# Sequence variants of a nanobody against an Actinomycetota glyoxalase

An arginine on a helix of this Actinomycetota glyoxalase is the most distinctive residue of the binding site: it meets a tyrosine, a backbone segment and another arginine of a 123-residue nanobody (VHH).

Target sequence: MASPLAVVFDCHEPRRLAAFWRELVGGGIEPATEGDDWVGLRDVPVFGHLGFQKVPEGKAVKNRVHVDLDVADIAIAVDSSRALGASVVGDVVEEPTNWFQVMRDPEGNEFCFILRKSRLVL

Starting nanobody: QLQLVETGGGLVKPGGSLRLSCVVSGFTIDDYAMAWVRQAPGKELEWVSTIHELLDVIYYEDSVRGRFTISTDNAKNTLYLQMSSLKPEDTAVYYCARRTGSLLSGGGRRDPWGQGTQVTVSS

Nothing here is measured in a laboratory: the structures are predicted, and each effect is judged by a computed score for the interface. Numbering is sequential along each chain and follows no antibody scheme. Residues belong to the nanobody unless assigned to the target.

At the start, Tyr32 of CDR1 lies against that arginine, target Arg22. CDR2 contacts the same helix, and CDR3 places two leucines against a neighboring hydrophobic patch. Each round mutates the template, the best design so far, and the template changes only where stated.

## Round 1: D31N, L55K, L104Q

The D31N, L55K, L104Q variant is expected to be a far weaker binder, and no reliable complex is predicted. In the template, Asp31 forms a salt bridge with target Arg15, Leu55 covers target Ala19 and Phe20, and Leu104 meets target Leu69. Removing a charge pair while making two hydrophobic contacts polar plausibly explains the loss.

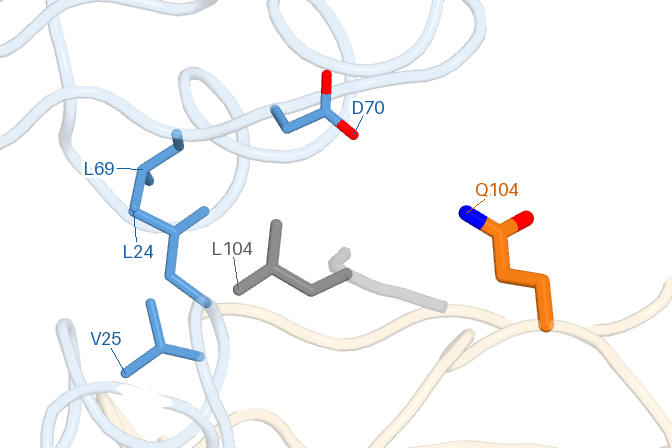
L104Q laid onto the template pose, with the old side chain gray, the new one orange, and target Leu24, Val25, Leu69 and Asp70 blue. The close-ups each come from a single predicted structure, whose polar contacts are dashed; the text counts only contacts that most of the models share.

## Round 2: V57I, G108F

V57I with G108F is computed to be favorable, and both enter the template. Ile57 keeps valine's contact with target Leu84, while position 108 has no consistent target contact before or after. Elsewhere, Gly101 gains a backbone hydrogen bond with target Gly26, and Asp111 a salt bridge with target Arg22. Either fuller packing or an adjusted CDR3 could be responsible.

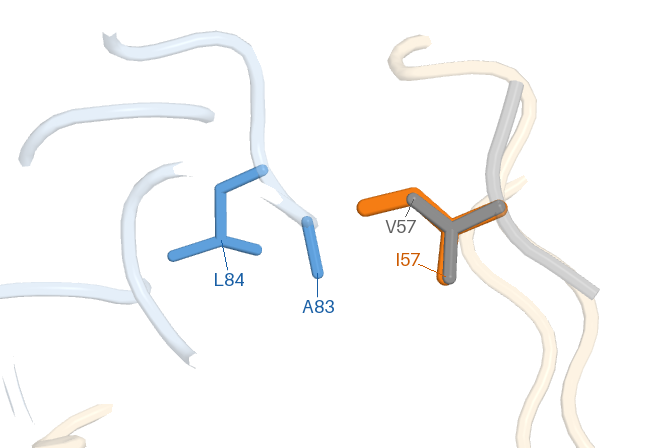
V57I beside target Ala83 and Leu84.

## Round 3: D31M, L55W, G101T

Together, D31M, L55W and G101T are expected to reduce affinity sharply. Met31 cannot form the salt bridge to target Arg15, and tryptophan may crowd target Ala19 and Phe20. Threonine could also restrict the backbone that lets Gly101 bond to target Gly26. With the variant's placement uncertain, these remain inferences.

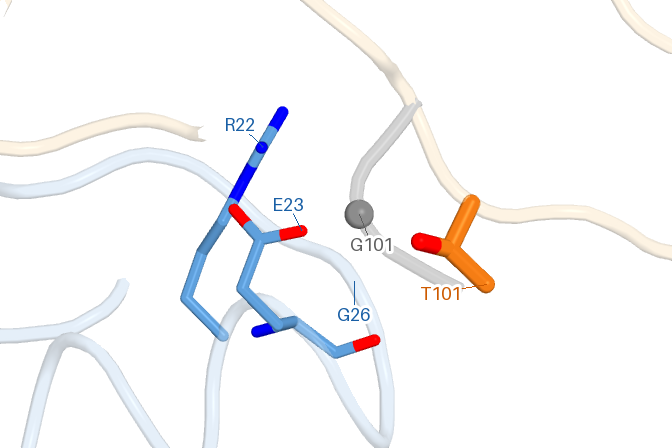
G101T on the template pose, near target Arg22, Glu23 and Gly26.

## Round 4: L55V, L104W

The pair L55V and L104W is far inferior by the score and yields no dependable pose. Both positions stay hydrophobic, which points to shape as the problem. Valine may fall short of target Ala19 and Phe20, while tryptophan may not fit where Leu104 touches target Leu69 and Val71.

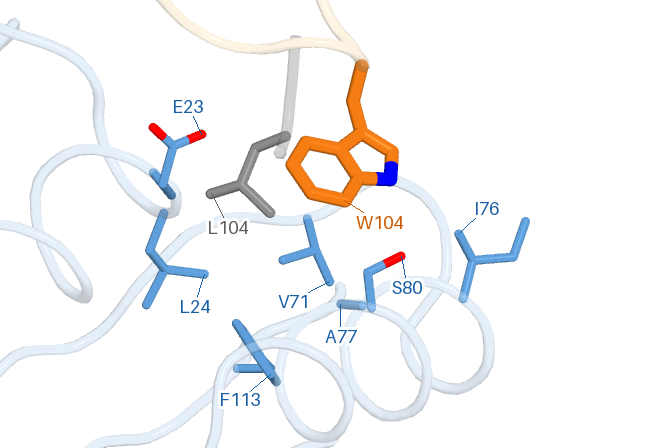
L104W on the template pose, among target Leu24, Val71, Ala77 and Phe113.

## Round 5: Y32N, I57T

Y32N with I57T is computed to be strongly unfavorable, leaving the binding mode unresolved. Tyr32 rests against target Arg22 and Ile29 and hydrogen-bonds to the latter's backbone, a double role that asparagine is probably too short to fill. Threonine also brings a hydroxyl to the nonpolar contact with target Leu84.

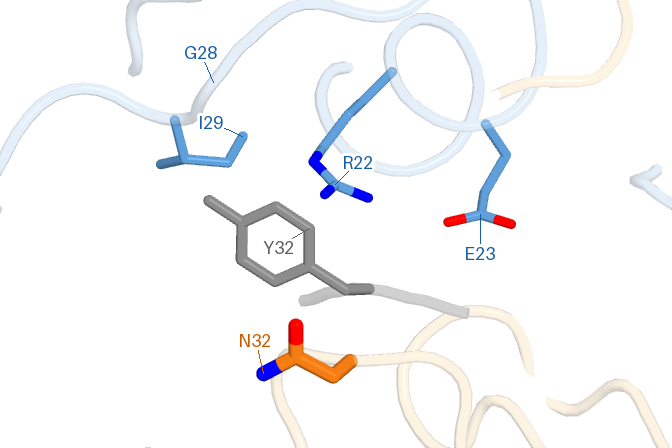
Y32N with target Arg22, Glu23, Gly28 and Ile29.

## Round 6: H52F, R99K, S102F

Combining H52F, R99K and S102F is expected to give a much weaker binder, with no credible complex. Phenylalanine removes the polar character of His52 beside target Glu23, and may be too bulky where Ser102 skims target residues 22 to 26. Arg99 bonds to target Arg22 through its backbone, which lysine could in principle also do.

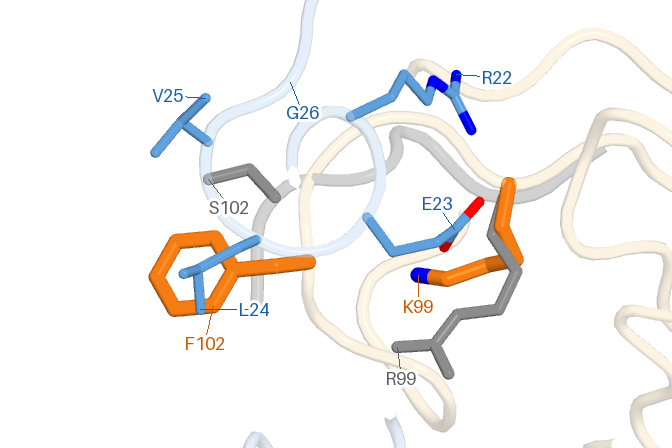
S102F and R99K on the template pose, along target Arg22 to Gly26.

## Round 7: D56P, I57R

D56P and I57R are expected to reduce affinity greatly, and the nanobody can no longer be placed with confidence. Proline removes the Asp56 salt bridge with target Arg16 and may distort CDR2. Arginine introduces a charge where Ile57 lies against the hydrophobic target Leu84.

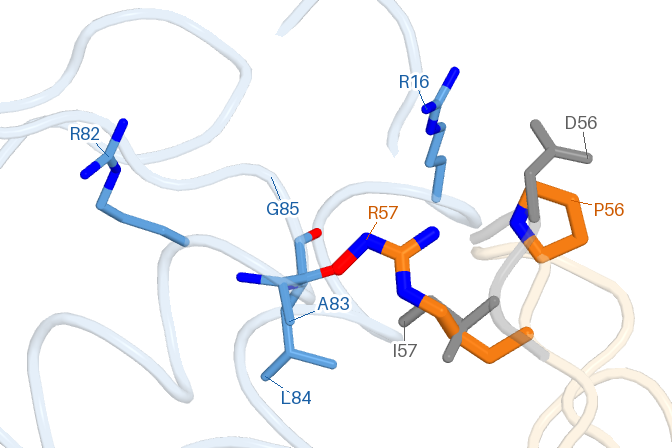
I57R and D56P near target Arg16, Ala83 and Leu84.

## Round 8: L103V, R109Y

The L103V, R109Y variant is superior by the score and becomes the template. Val103 keeps the backbone hydrogen bond with target Glu23 and the packing against target Leu24 and Ser80, but gives up target Leu84. Neither residue at 109 engages the target consistently.

Ser102 gains a hydrogen bond to the target Leu24 backbone and contact with target Val25, while the two polar contacts from round 2 and the Leu104 contact with target Val71 disappear. CDR3 appears to resettle, through either mutation or both.

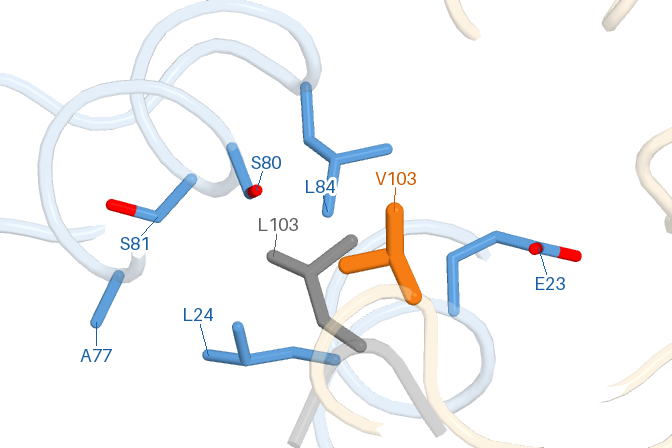
L103V among target Glu23, Leu24, Ser80 and Leu84.

## Round 9: L55F, I57V, L104K

The set L55F, I57V and L104K is computed to be highly unfavorable, with no trustworthy pose. The starting design accommodates Val57, so suspicion falls on the other two. Lysine puts a charge where Leu104 now meets target Leu24 and Ala77, and phenylalanine may fit poorly over target Ala19 and Phe20.

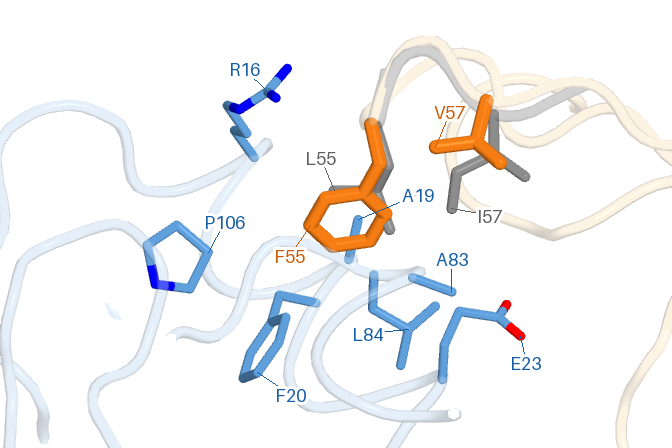
L55F and I57V on the template pose, near target Ala19, Phe20 and Leu84.

## Round 10: L55F, T100G

L55F with T100G is expected to make a far weaker binder, again without a reliable complex. Thr100 only grazes target Arg22, so the recurrence of Phe55 suggests that the ring is a poor match for target Ala19 and Phe20. Added CDR3 flexibility from glycine cannot be excluded.

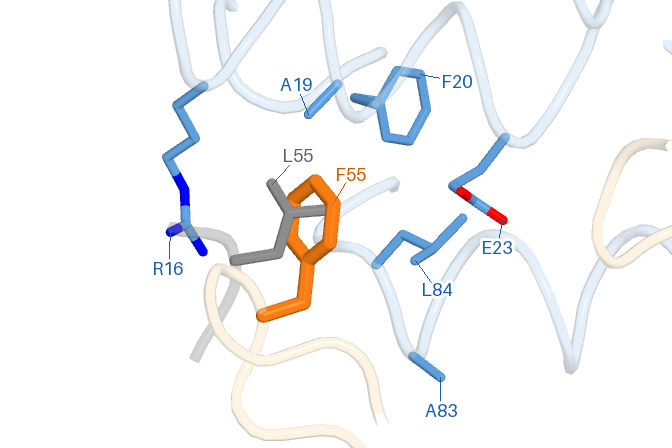
L55F with target Arg16, Ala19, Phe20 and Glu23.

## Round 11: D30W, G101Y, S102Y

The D30W, G101Y, S102Y variant is markedly inferior by the score. Trp30 lies against target Arg15, which Asp30 only brushes, and position 101 stays in marginal contact. Tyr102 meets target Glu23 but loses serine's hydrogen bond to target Leu24 and contact with target Val25. Val103 also loses its backbone bond with target Glu23, suggesting that the rings displace CDR3.

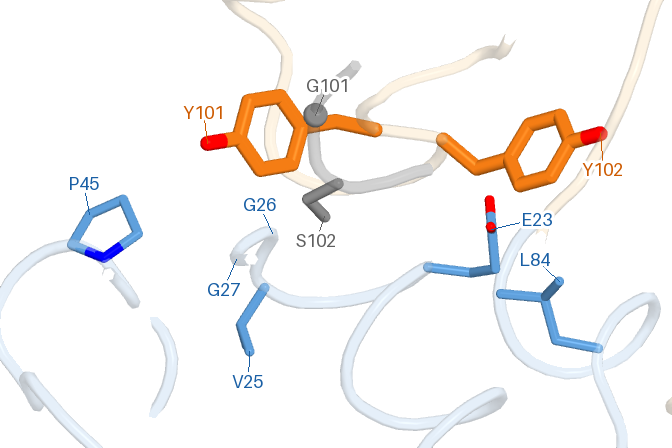
S102Y and G101Y near target Glu23, Val25 and Gly26, with the old binder laid onto the new pose.

## Round 12: Y32D, R98E

Y32D and R98E are expected to reduce affinity severely, and the pose becomes uncertain. Reversing the charge at 98 could relieve repulsion, since Arg98 sits near target Arg22 in the starting design. Any such benefit is probably outweighed by losing the Tyr32 ring and hydroxyl at target Arg22 and Ile29, although R98E could itself be harmful.

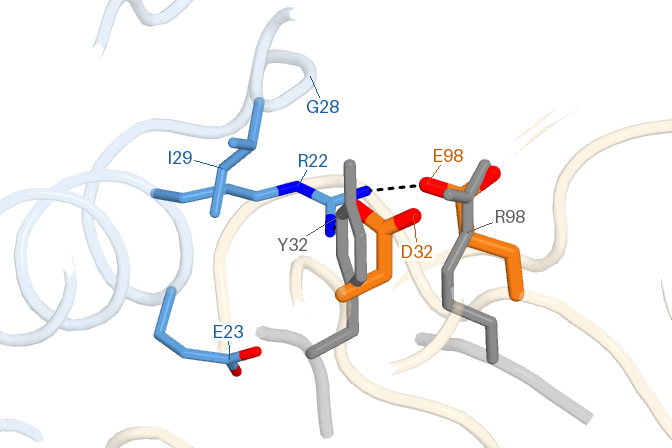
Y32D and R98E beside target Arg22, Glu23 and Ile29.

## Round 13: R99K, V103Y

R99K with V103Y is computed to be unfavorable. Lys99 preserves the backbone bond to target Arg22 and the salt bridge with target Glu23. Tyr103 keeps valine's contacts and adds target Ile76 and Ala77, but Leu104 stops packing against target Leu24 and Ala77, and the loop's hydrogen bonds rearrange. The larger residue may gain its contacts at its neighbor's expense.

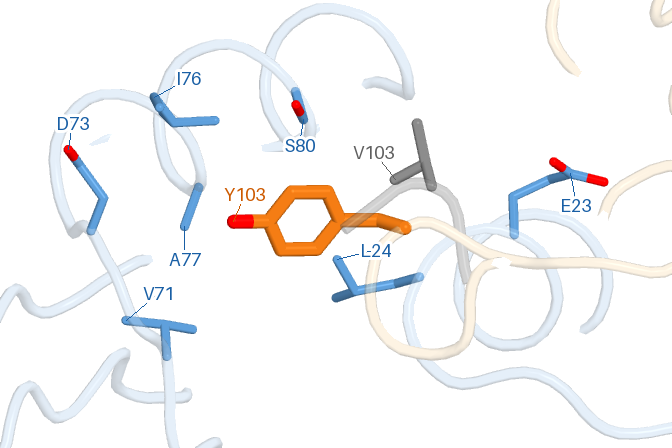
V103Y among target Leu24, Ile76, Ala77 and Ser80.

## Round 14: T28W, I57L, Y59I

T28W, I57L and Y59I together are expected to enhance affinity and are carried forward. Position 57 shifts from target Leu84 to Ala83, Leu55 picks up target Leu84, and Asp30 gains a salt bridge with target Arg15. Trp28 touches the target only lightly and Ile59 has no persistent contact, so the benefit may arise through neighboring residues.

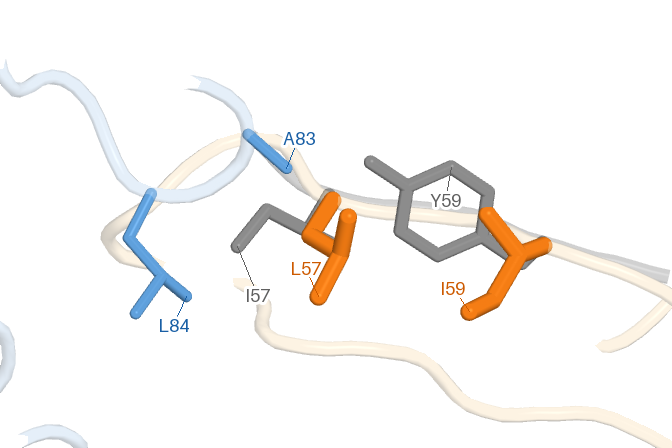
I57L and Y59I beside target Ala83 and Leu84.

## Round 15: W28T, L57I

The double reversion W28T and L57I is inferior by the score. Ile57 returns from target Ala83 to Leu84, and the new contacts of Asp30 and Leu55 vanish. Because Ile59 remains, the comparison indicates that Trp28, Leu57 or both contribute to the template's advantage.

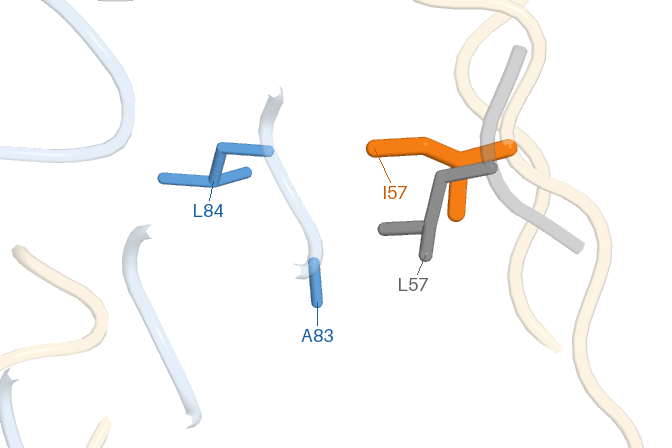
L57I next to target Ala83 and Leu84.

## Round 16: R99L, G101S

The R99L, G101S variant is expected to be a much weaker binder. Leucine removes a like charge near target Arg22 and bonds to it through the backbone, but forfeits the salt bridge with target Glu23. Ser101 lacks glycine's backbone bond to target Arg22. Ser102 also leaves target Val25 and Val103 loses its bond with target Glu23, consistent with a loosened CDR3.

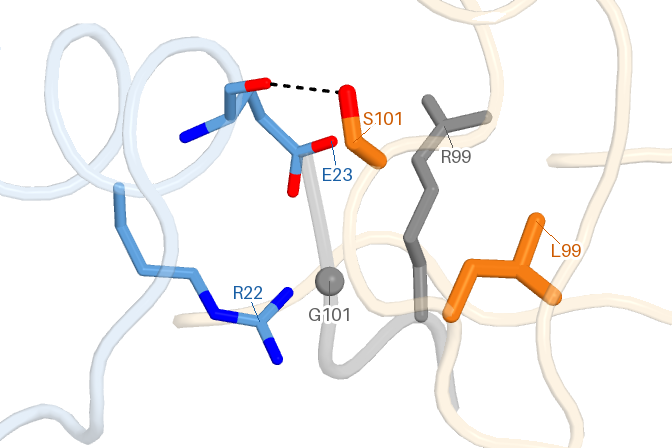
R99L and G101S with target Arg22 and Glu23.

## Round 17: L54E, T100H

L54E with T100H is computed to be unfavorable. Glu54 retains leucine's contacts and adds packing and a hydrogen bond at target Arg16, yet forms no salt bridge. His100 loses threonine's backbone bond to target Arg22, while Asp31 parts from target Ile29 and Ala33 from target Glu23. These losses may outweigh the local gain.

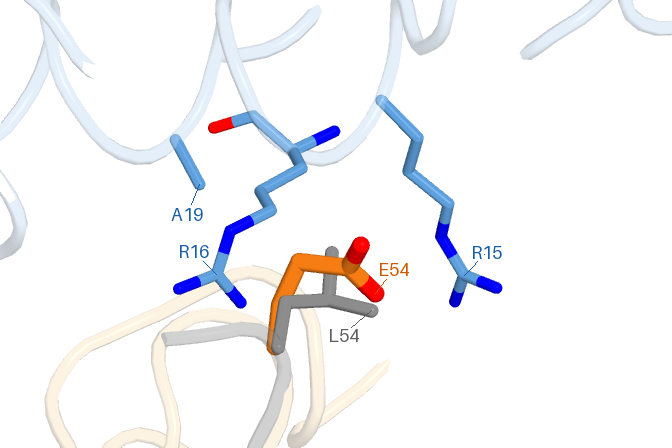
L54E beside target Arg15, Arg16 and Ala19.

## Round 18: W28T, I29V, R110Y

The W28T, I29V, R110Y variant is expected to be a stronger binder and becomes the template. Position 28 stays peripheral, and nanobody positions 29 and 110 have no stable target contact before or after, so direct contacts do not explain the result. Leu104 gains a backbone bond with target Leu24 and packing against target Leu69. That may offset the lost contacts of Asp30, Ala33 and Leu55 with target Arg15, Glu23 and Leu84, respectively.

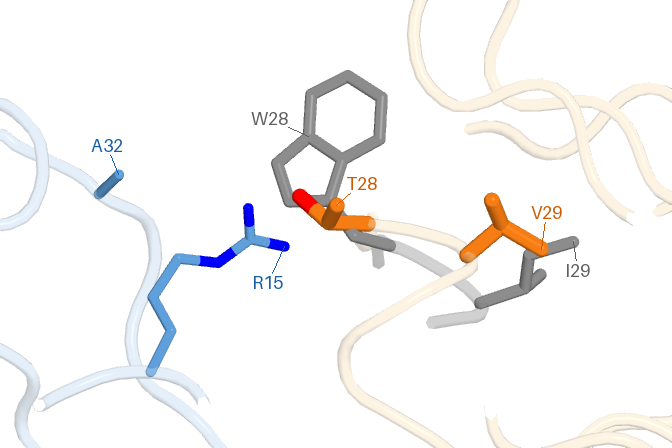
Nanobody mutations W28T and I29V near target Arg15 and Ala32.

## Final design and target preferences

The round 18 variant ranks best overall. It is far superior to the start by the score, has a confidently predicted interface, and carries I29V, V57L, Y59I, L103V, G108F, R109Y and R110Y.

Final sequence: QLQLVETGGGLVKPGGSLRLSCVVSGFTVDDYAMAWVRQAPGKELEWVSTIHELLDLIIYEDSVRGRFTISTDNAKNTLYLQMSSLKPEDTAVYYCARRTGSVLSGGFYYDPWGQGTQVTVSS

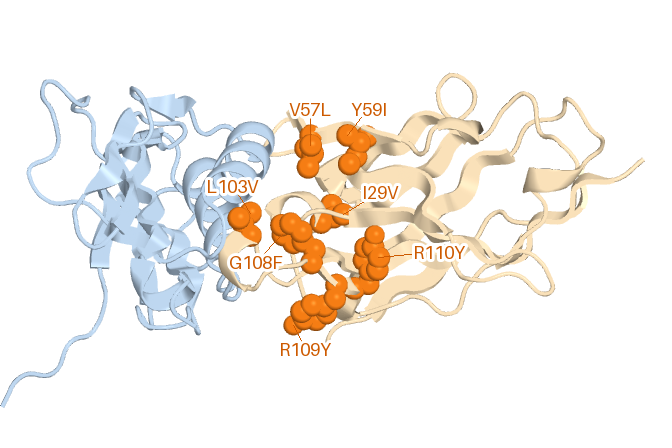
The final complex, with the target pale blue, the nanobody pale orange, and side chains that differ from the start as orange spheres.

Every round combines mutations, so preferences at single positions are inferred. The predictions favor complementary charges along the target helix: Asp31 for target Arg15, Asp56 for target Arg16, and Arg99 for target Glu23, which His52 also contacts. They favor Tyr32 against target Arg22 and Ile29, and leucines at 54 and 55 around target Ala19 and Phe20.

In CDR3, the predictions favor small residues at 101 and 102, followed by aliphatic Val103 and Leu104, which bond to the target backbone and cover target Leu24, Val25, Leu69 and Ser80. Aromatic residues at 108 to 110 accompany gains without steady contacts of their own. The changes to avoid are removing the salt bridges of 31, 56 or 99, replacing Tyr32 or Leu55, adding bulk at 101 to 104, and placing polar or charged side chains at 57 or 104.